# Minibinder replacements against a Desulfobacterales nucleotidyltransferase domain

The target was the polymerase beta nucleotidyltransferase domain-containing protein from Desulfobacterales.

Target sequence: MHISPEEMAAYKATNRRRMGNDRKQLSRRYHQAWKIARKGADLLKKEFRAKEVIVFGSLLRKELFHMKSDVDLAVRGLDGKLYYRAVSRLLDLDTDIQMDLVMTEDAAESLRKQIGKEGIVI

Starting binder: MSREQRMRRLLRKMRRERRNSDPQEEFRRLQRKLIRILARIVESDDSSDNPAAEEFLDQLEKMLDDPDPTIEDLEQHIEQYEQKLKEQAQ

Predicted starting complex, target first:
């Protein structure tokens, strides 16, 4: 099978367009994920009286945030009896972007150190 | 293992199933339903004997421990219990 220079150029152009669209989609998802994280922090503080909310995980680096990534929040000062209700409210903020909630008080030591070292308070 | 620790473990298993699925939409819906059920179980009086909730958690744990759980069986189990809770709230 022979591919003409014109056919090869068309294949390359199509691939560049597809990759450009994928990067735009990921960028929009990353921005939306930060928006949802900030809304989630506000909700946890105002409705659940949380003391501190920290973003960690893949949302900290755009290159690590992909289409199946969760928004990872750590919370301090959330009443443990309210954990599942809080998670339910967080998941209602967006139908596509999923959220994981960790109570800092319950986190394993290695995770707690990672959150403290790299996390962003919001 | 306490009931709360067991429930947190079940939620982590359900999240793992969702993340490993393609498409994720059915598992997202089931995960949300499970979270609402777990909230209801925690917010009920913990000193009360609740054999229906214990049976639900036991069976769900067995299903999620299966290396190849079927989404249909998980869905039926979760939705039947969710409907039961809605009827009791009326």
């Amino acid at each position: 099978m022979h591919i003409s220079p014109e056919e090869m150029a068309a294949y390359k152009a199509t691939n560049r367009r597809r990759m450009g669209n994928d990067r735009k989609q990921l960028s929009r998802r990353y921005h939306q994920a930060w928006k949802i994280a900030r809304k989630g922090a506000d909700l946890l503080k105002k409705e659940f009286r949380a003391k501190e909310v920290i973003v960690f995980g893949s949302l900290l680096r755009k290159e690590l945030f992909h289409m199946k990534s969760d928004v990872d929040l750590a919370v301090r000062g959330l009443d443990g009896k309210l954990y599942y209700r809080a998670v339910s409210r967080l998941l209602d903020l967006d139908t596509d972007i999923q959220m994981d909630l960790v109570m800092t008080e319950d986190a394993a030591e290695s995770l707690r150190k990672q959150i403290g070292k790299e996390g962003i308070v919001i | 293992m306490s009931r709360e620790q067991r429930m947190r473990r079940l939620l982590r298993k359900m999240r793992r199933e969702r993340r490993n699925s393609d498409p994720q939409e059915e598992f997202r819906r089931l995960q949300r339903k499970l979270i609402r059920i777990l909230a209801r179980i925690v917010e009920s009086d913990d000193s009360s004997d609740n054999p229906a909730a214990e049976e639900f958690l036991d069976q769900l744990e067995k299903m999620l421990d299966d290396p190849d759980p079927t989404i249909e069986d998980l869905e039926q189990h979760i939705e039947q219990y969710e409907q039961k809770l809605k009827e009791q709230a009326q």

All structures and binding outcomes here were computed, not measured.

## Round 1

In p.Arg19Gln + p.Arg32Asn + p.Val42Lys + p.Glu43Asp, the original binder residues had these target partners: Arg19 paired with Asp70, Arg32 lay against Leu91 and hydrogen-bonded to its backbone, Val42 touched Lys81 and Tyr84, and Glu43 paired with Arg85. Predicted affinity decreased relative to the starting design.

Gln19 offered only a hydrogen bond, and Asn32 lost the backbone bond. Lys42 and Asp43 kept their partners. Weaker polar contacts may have contributed, but no replacement was isolated.

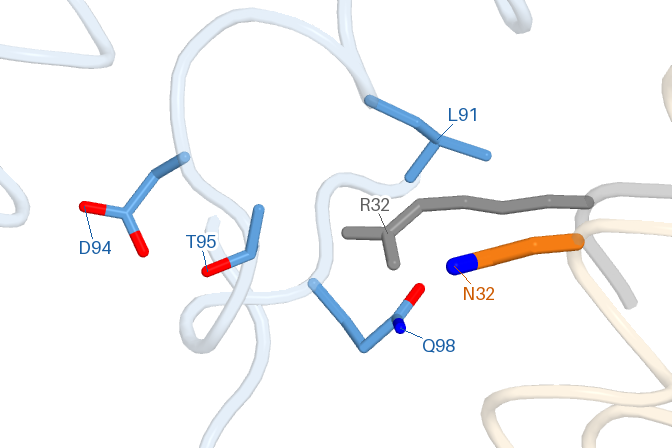
Position 32 in p.Arg32Asn near target Leu91, Asp94, Thr95 and Gln98, with the old side chain gray, the new one orange and target residues blue. Throughout, dashed lines are the polar contacts of just the one model drawn; some don't hold up in repeat predictions, and the text doesn't count them.

## Round 2

The replacement p.Gln31Asp changed a second-helix residue that grazed target Leu91 and Gln98. Predicted binding went down sharply.

Asp31 brushed only Gln98, and binder Arg28 lost its salt bridge to target Asp96. A carboxylate was probably unwelcome between hydrophobic Leu91 and the target's nearby aspartates.

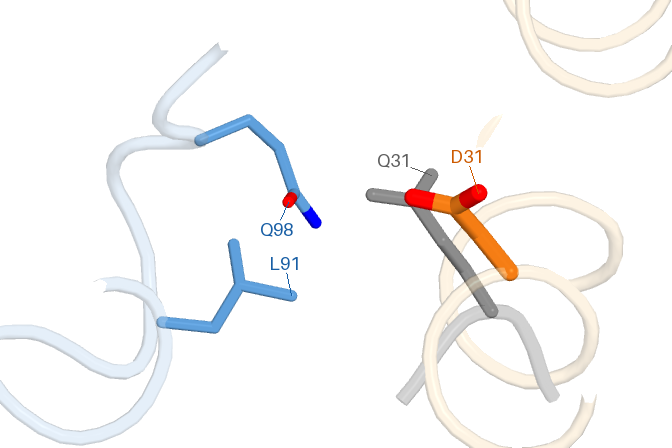
The p.Gln31Asp site with target Leu91 and Gln98.

## Round 3

With p.Arg28Ser, the binder gave up an arginine that paired with target Asp96 and rested against Gln98. Taken on its own, this appeared binding-neutral in the model.

Ser28 hardly reached Gln98, while binder Arg19 gained a salt bridge to target Asp100. The Asp96 pairing seemed dispensable, so its loss alone was unlikely to explain round 2.

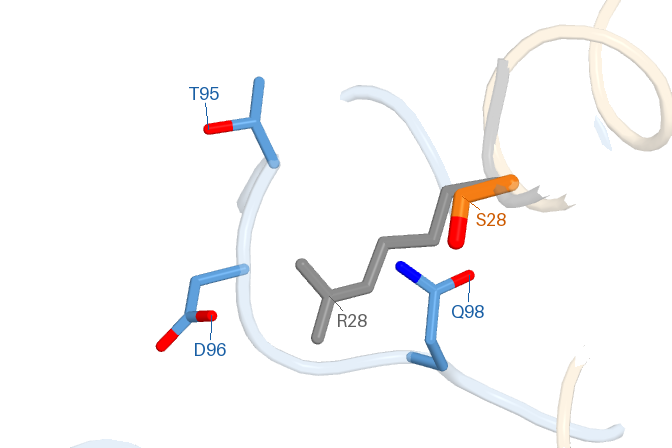
The p.Arg28Ser site with target Thr95, Asp96 and Gln98.

## Round 4

The replacement p.Ile35Ala shortened a second-helix side chain lying against target Tyr84, Val87 and Ser88. Predicted affinity increased over the starting design, and this variant became the best design so far.

Ala35 touched only Ser88, and binder Arg32 lost its backbone bond. However, binder Arg15 added salt bridges to target Asp70 and Asp72, and binder Glu4 gained a backbone hydrogen bond with target Tyr84. Less bulk may have let the first helix settle more favorably.

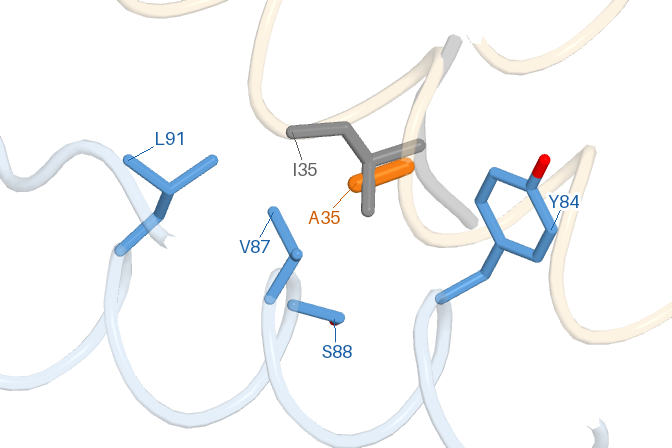
The p.Ile35Ala site with target Tyr84, Val87, Ser88 and Leu91.

## Round 5

In p.Arg36Met, the outgoing arginine only skimmed target Ser88 and Asp92. Predicted binding stayed about level, and the replacement was not kept.

Met36 was similarly peripheral, brushing target Arg85 and Ser88, so the charge probably contributed little.

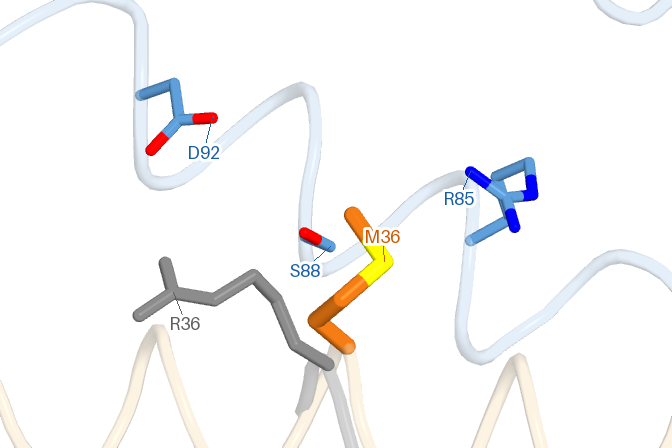
The p.Arg36Met site with target Arg85, Ser88 and Asp92.

## Round 6

Next came p.Arg8Ala + p.Arg15Leu + p.Arg32Lys + p.Glu43Arg. Binder Arg8 had engaged target Tyr83, Tyr84 and Asp106, while Arg15 paired with target Asp70, Asp72 and Asp100. Binder Arg32 touched target Leu91, and Glu43 paired with target Arg85. Together, the replacements appeared to strongly disfavor predicted binding.

The binder docked differently. Ala8 retained only Tyr84, Leu15 had no stable partner, Lys32 moved to Asp72 and Asp100, and Arg43 paired with target Asp92. The original charge pattern had probably helped set the orientation.

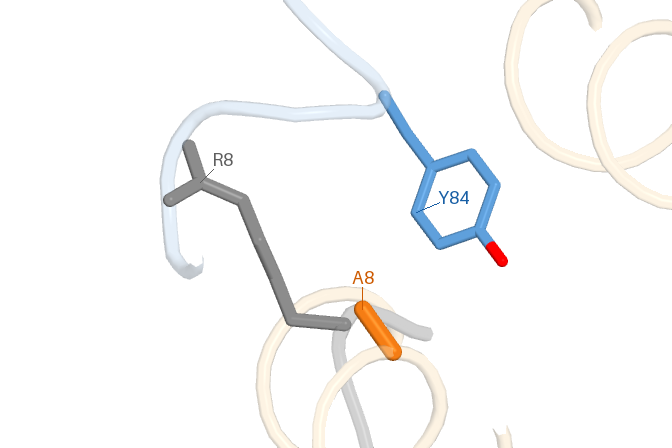
The p.Arg8Ala site with target Tyr84, with the earlier binder superimposed on the variant's pose.

## Round 7

The set p.Glu4Asp + p.Arg28Lys + p.Val42Ala + p.Asp46Glu covered both contacting helices and a loop. Binder Glu4 had touched and hydrogen-bonded to target Tyr84, Arg28 met target Asp96 and Gln98, and Val42 met target Lys81 and Tyr84. Binder Asp46 had no lasting contact. Predicted affinity rose relative to the best design so far, and all four replacements were carried forward.

Asp4 preserved the hydrogen bonds, and Lys28 kept the salt bridge while adding a bond to the Asp96 backbone. Ala42 touched only Tyr84, and Glu46 stayed free. The added bond or reduced bulk may have helped, though neither was tested separately.

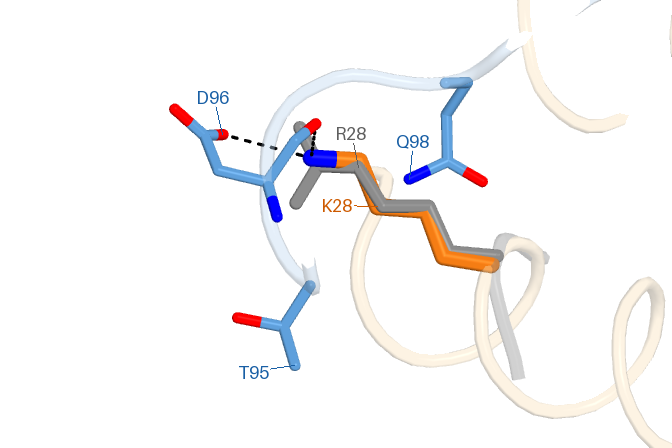
The p.Arg28Lys site with target Thr95, Asp96 and Gln98.

## Round 8

The variant p.Ser21Tyr + p.Lys28His + p.Arg32Phe + p.Arg36His introduced ring side chains. On the target, Ser21 had grazed Lys68, Lys28 had engaged Asp96 and Gln98, Arg32 had touched Leu91, and Arg36 had skimmed Ser88 and Asp92. Predicted binding went down.

His28 hydrogen-bonded to target Gln98 and the Leu91 and Asp94 backbones, and Phe32 spread across Ser88, Leu91 and Asp92. Tyr21 and His36 made little or no contact. The broader packing may not have offset the loss of positive charge facing an acidic surface.

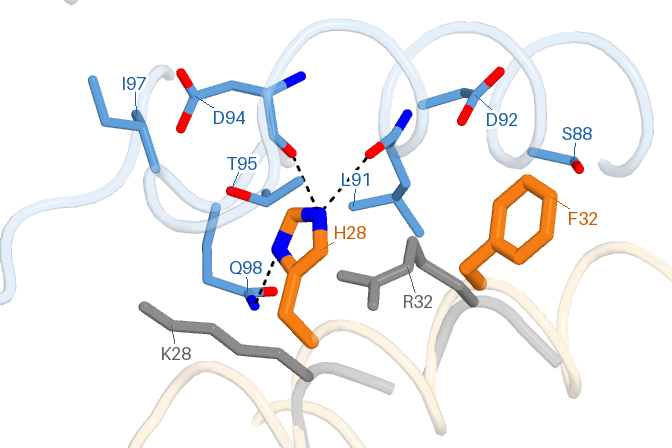
The p.Lys28His + p.Arg32Phe sites with target Ser88, Leu91, Asp92, Asp94, Thr95, Ile97 and Gln98.

## Round 9

All of p.Lys28Arg + p.Arg32His + p.Ala39Phe + p.Glu43Gln fell in the second helix. The old residues had contacted, respectively, target Asp96 and Gln98; Leu91; Tyr84 and Arg85; and Arg85. As a group, the replacements appeared highly unfavorable to modelled binding.

The binder shifted. Arg28 and His32 turned to target Asp92, Phe39 touched only Arg85, and Gln43 lost the salt bridge. First-helix bonds to target Tyr84 and Asp70 also broke. A large ring at position 39 may have wedged the surfaces apart.

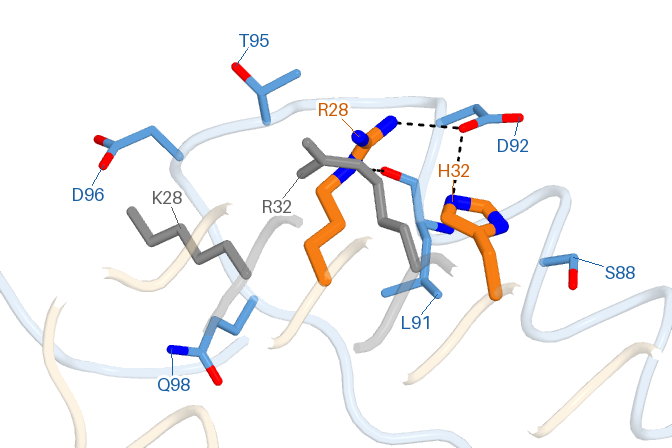
The p.Lys28Arg + p.Arg32His sites with target Ser88, Leu91, Asp92, Thr95, Asp96 and Gln98.

## Round 10

Before p.Arg18Lys + p.Arg19Gln + p.Arg32Glu + p.Glu43Lys, binder Arg18 and Arg19 paired with target Asp70, and Arg18 also touched Gln98. Binder Arg32 lay on target Leu91, and Glu43 paired with target Arg85. Predicted affinity fell far below that of the best design so far.

No reliable binding arrangement emerged. The charge reversals could have set Glu32 against target Asp92 and Lys43 against Arg85, creating repulsion.

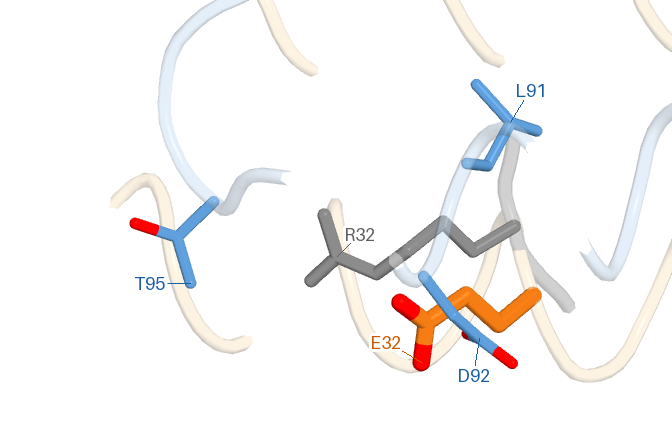
The p.Arg32Glu site with target Leu91, Asp92 and Thr95.

## Round 11

The replacement p.Arg32Ser removed the binder's long side chain beside target Leu91. Computed binding essentially stayed put, and Arg32 was retained.

Ser32 made only glancing contact with target Ser88, Leu91 and Asp92. Losing this arginine was therefore unlikely, by itself, to explain the earlier declines.

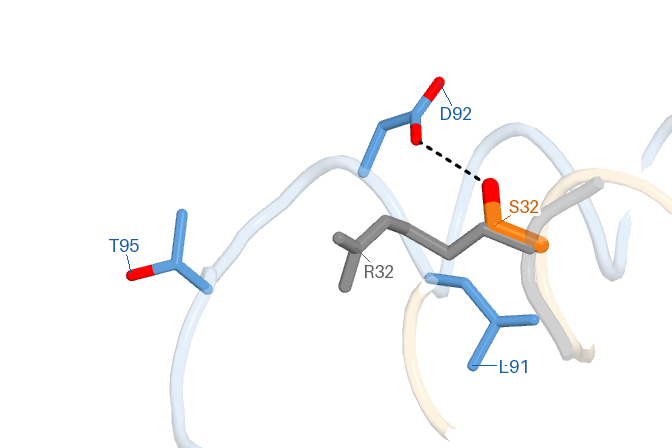
The p.Arg32Ser site with target Leu91, Asp92 and Thr95.

## Round 12

In p.Arg8Glu + p.Gln24Asp + p.Gln31Leu + p.Arg36Glu, binder Arg8 had engaged target Tyr83, Tyr84 and Asp106. Binder Gln24 had grazed target Lys68, Gln31 had rested on target Leu91, and Arg36 had skimmed target Ser88 and Asp92. The combination appeared binding-neutral in the prediction and was not adopted.

Glu8 kept only a backbone hydrogen bond with Tyr84, while Asp24 and Leu31 touched lightly. Glu36 paired with target Arg85 and hydrogen-bonded to Ser88, and new bonds reached the backbones of target Lys68 and Met99. Gains and losses may have cancelled.

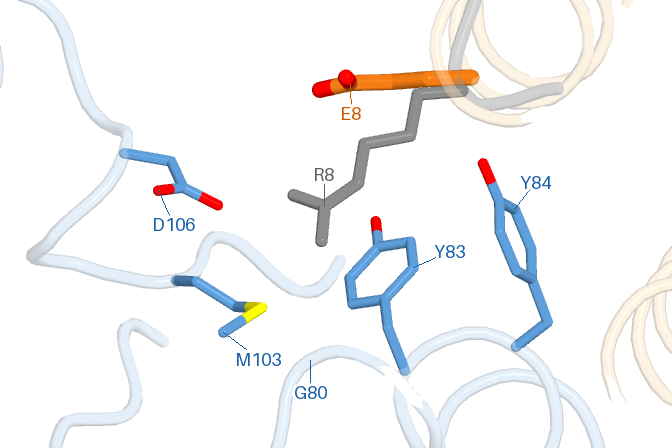
The p.Arg8Glu site with target Gly80, Tyr83, Tyr84, Met103 and Asp106.

## Round 13

The replacement p.Arg36Met was tried on the current background, where the arginine still brushed target Ser88 and Asp92. Predicted affinity roughly matched the best design so far, which stood.

Met36 again skimmed target Arg85 and Ser88. Binder Arg40 came near the like-charged Arg85 without evident cost.

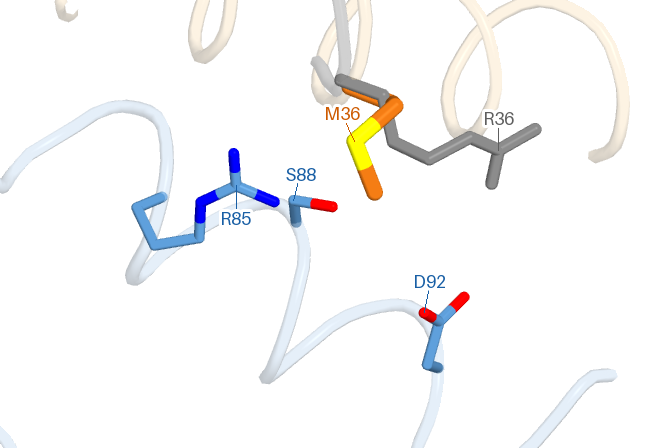
The p.Arg36Met site with target Arg85, Ser88 and Asp92.

## Round 14

With p.Gln59Arg, a third-helix residue lacking stable target contact became charged. Predicted binding stayed about the same, and Gln59 was retained.

Arg59 found no partner either, presumably because it lay away from the interface.

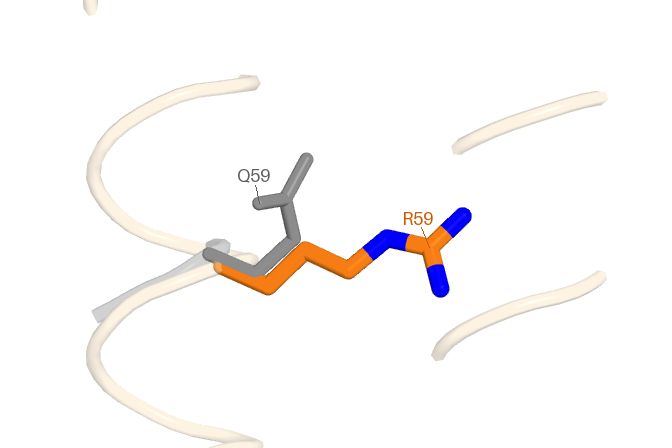
The p.Gln59Arg site, with no target residue near enough to draw.

## Round 15

Before p.Asp4Thr + p.Met7Arg + p.Arg15Phe + p.Ala35Tyr, binder Asp4 and Met7 engaged target Tyr84, Arg15 paired with target Asp70, Asp72 and Asp100, and Ala35 touched target Ser88. Taken together, the replacements appeared to disfavor modelled binding.

Thr4 and Phe15 had no persistent contacts, Arg7 only grazed Tyr84, and binder Arg18 lost target Asp70 and Gln98. Tyr35 lay against target Tyr84 and Val87, and binder Gln5 reached target Glu105 and Asp106. These gains probably could not replace the first helix's salt bridges.

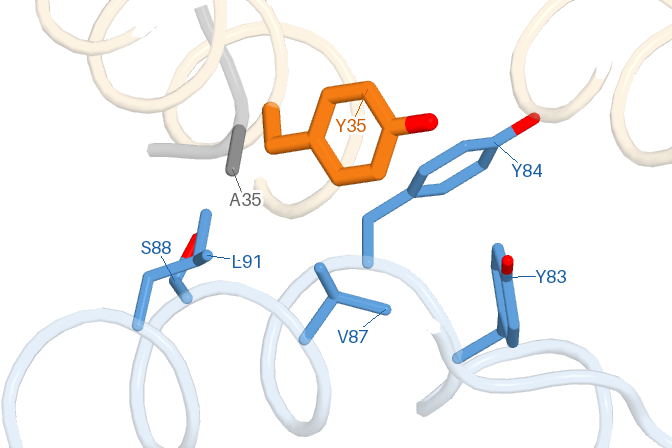
The p.Ala35Tyr site with target Tyr83, Tyr84, Val87, Ser88 and Leu91.

## Round 16

In p.Arg8Glu + p.Arg19Ala + p.Gln24Arg + p.Arg36Ser, binder Arg8 had engaged target Tyr83, Tyr84 and Asp106, and Arg19 had paired with target Asp70. Binder Gln24 and Arg36 had lightly touched target Lys68 and the Ser88/Asp92 patch, respectively. Predicted affinity dropped steeply relative to the best design so far.

The model could not place the binder with confidence. Glu8 had been tolerated in round 12, so losing Arg19, putting Arg24 near Lys68, or lacking compensation from Glu36 may have mattered.

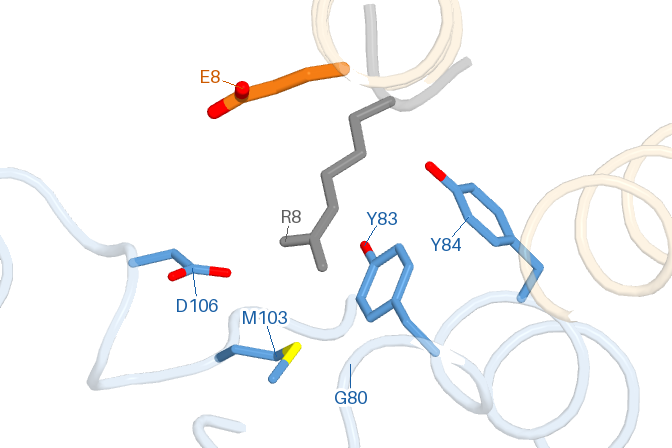
The p.Arg8Glu site with target Gly80, Tyr83, Tyr84, Met103 and Asp106, with the variant superimposed on the earlier pose.

## Round 17

The set p.Asp4Leu + p.Met7Ile + p.Ala42Met + p.Glu43Gln replaced the binder's Asp4, Met7 and Ala42, all contacting target Tyr84, and Glu43, which paired with target Arg85. Predicted binding went down greatly.

No dependable pose was found. Leu4 could not form side-chain hydrogen bonds, Met42 may have crowded Tyr84, and Gln43 lacked a charge for Arg85, but their effects could not be separated.

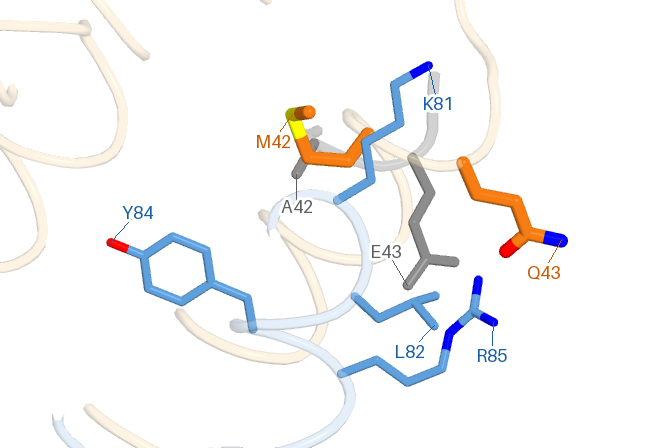
The p.Ala42Met + p.Glu43Gln sites with target Lys81, Leu82, Tyr84 and Arg85.

## The resulting design and the target's preferences

The best design overall came from round 7 and carried p.Glu4Asp + p.Arg28Lys + p.Ile35Ala + p.Val42Ala + p.Asp46Glu. It was predicted to bind better than the start, with a confidently modelled interface.

Final binder: MSRDQRMRRLLRKMRRERRNSDPQEEFKRLQRKLARILARIAESDESSDNPAAEEFLDQLEKMLDDPDPTIEDLEQHIEQYEQKLKEQAQ

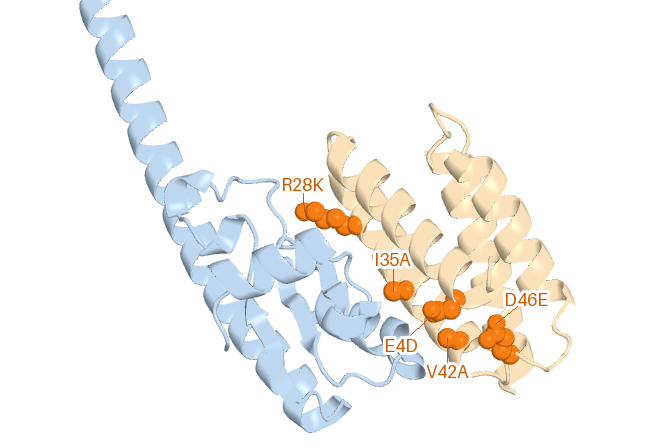
The final complex, with the target pale blue, the binder pale orange and side chains differing from the start as orange spheres.

The predictions favored enclosing target Tyr84 with binder Met7, Arg8, Leu11, Leu38, Ala39 and Ala42, with Asp4 supplying hydrogen bonds. Small residues suited binder positions 35, 39 and 42, although only Ala35 was shown to help on its own.

They also favored complementary charges: binder Arg15, Arg18 and Arg19 facing the target's acidic Asp70, Asp72 and Asp100 patch, and binder Glu43 facing target Arg85. Every variant that altered these residues fared worse, always with other replacements present. Lysine suited binder position 28 beside target Asp96, while positions 32, 36 and 59 tolerated some substitution.

The clearest thing to avoid was aspartate at binder position 31. The grouped results also argued against bulky side chains crowding Tyr84, hydrophobic residues at position 15 and positive charge at position 43.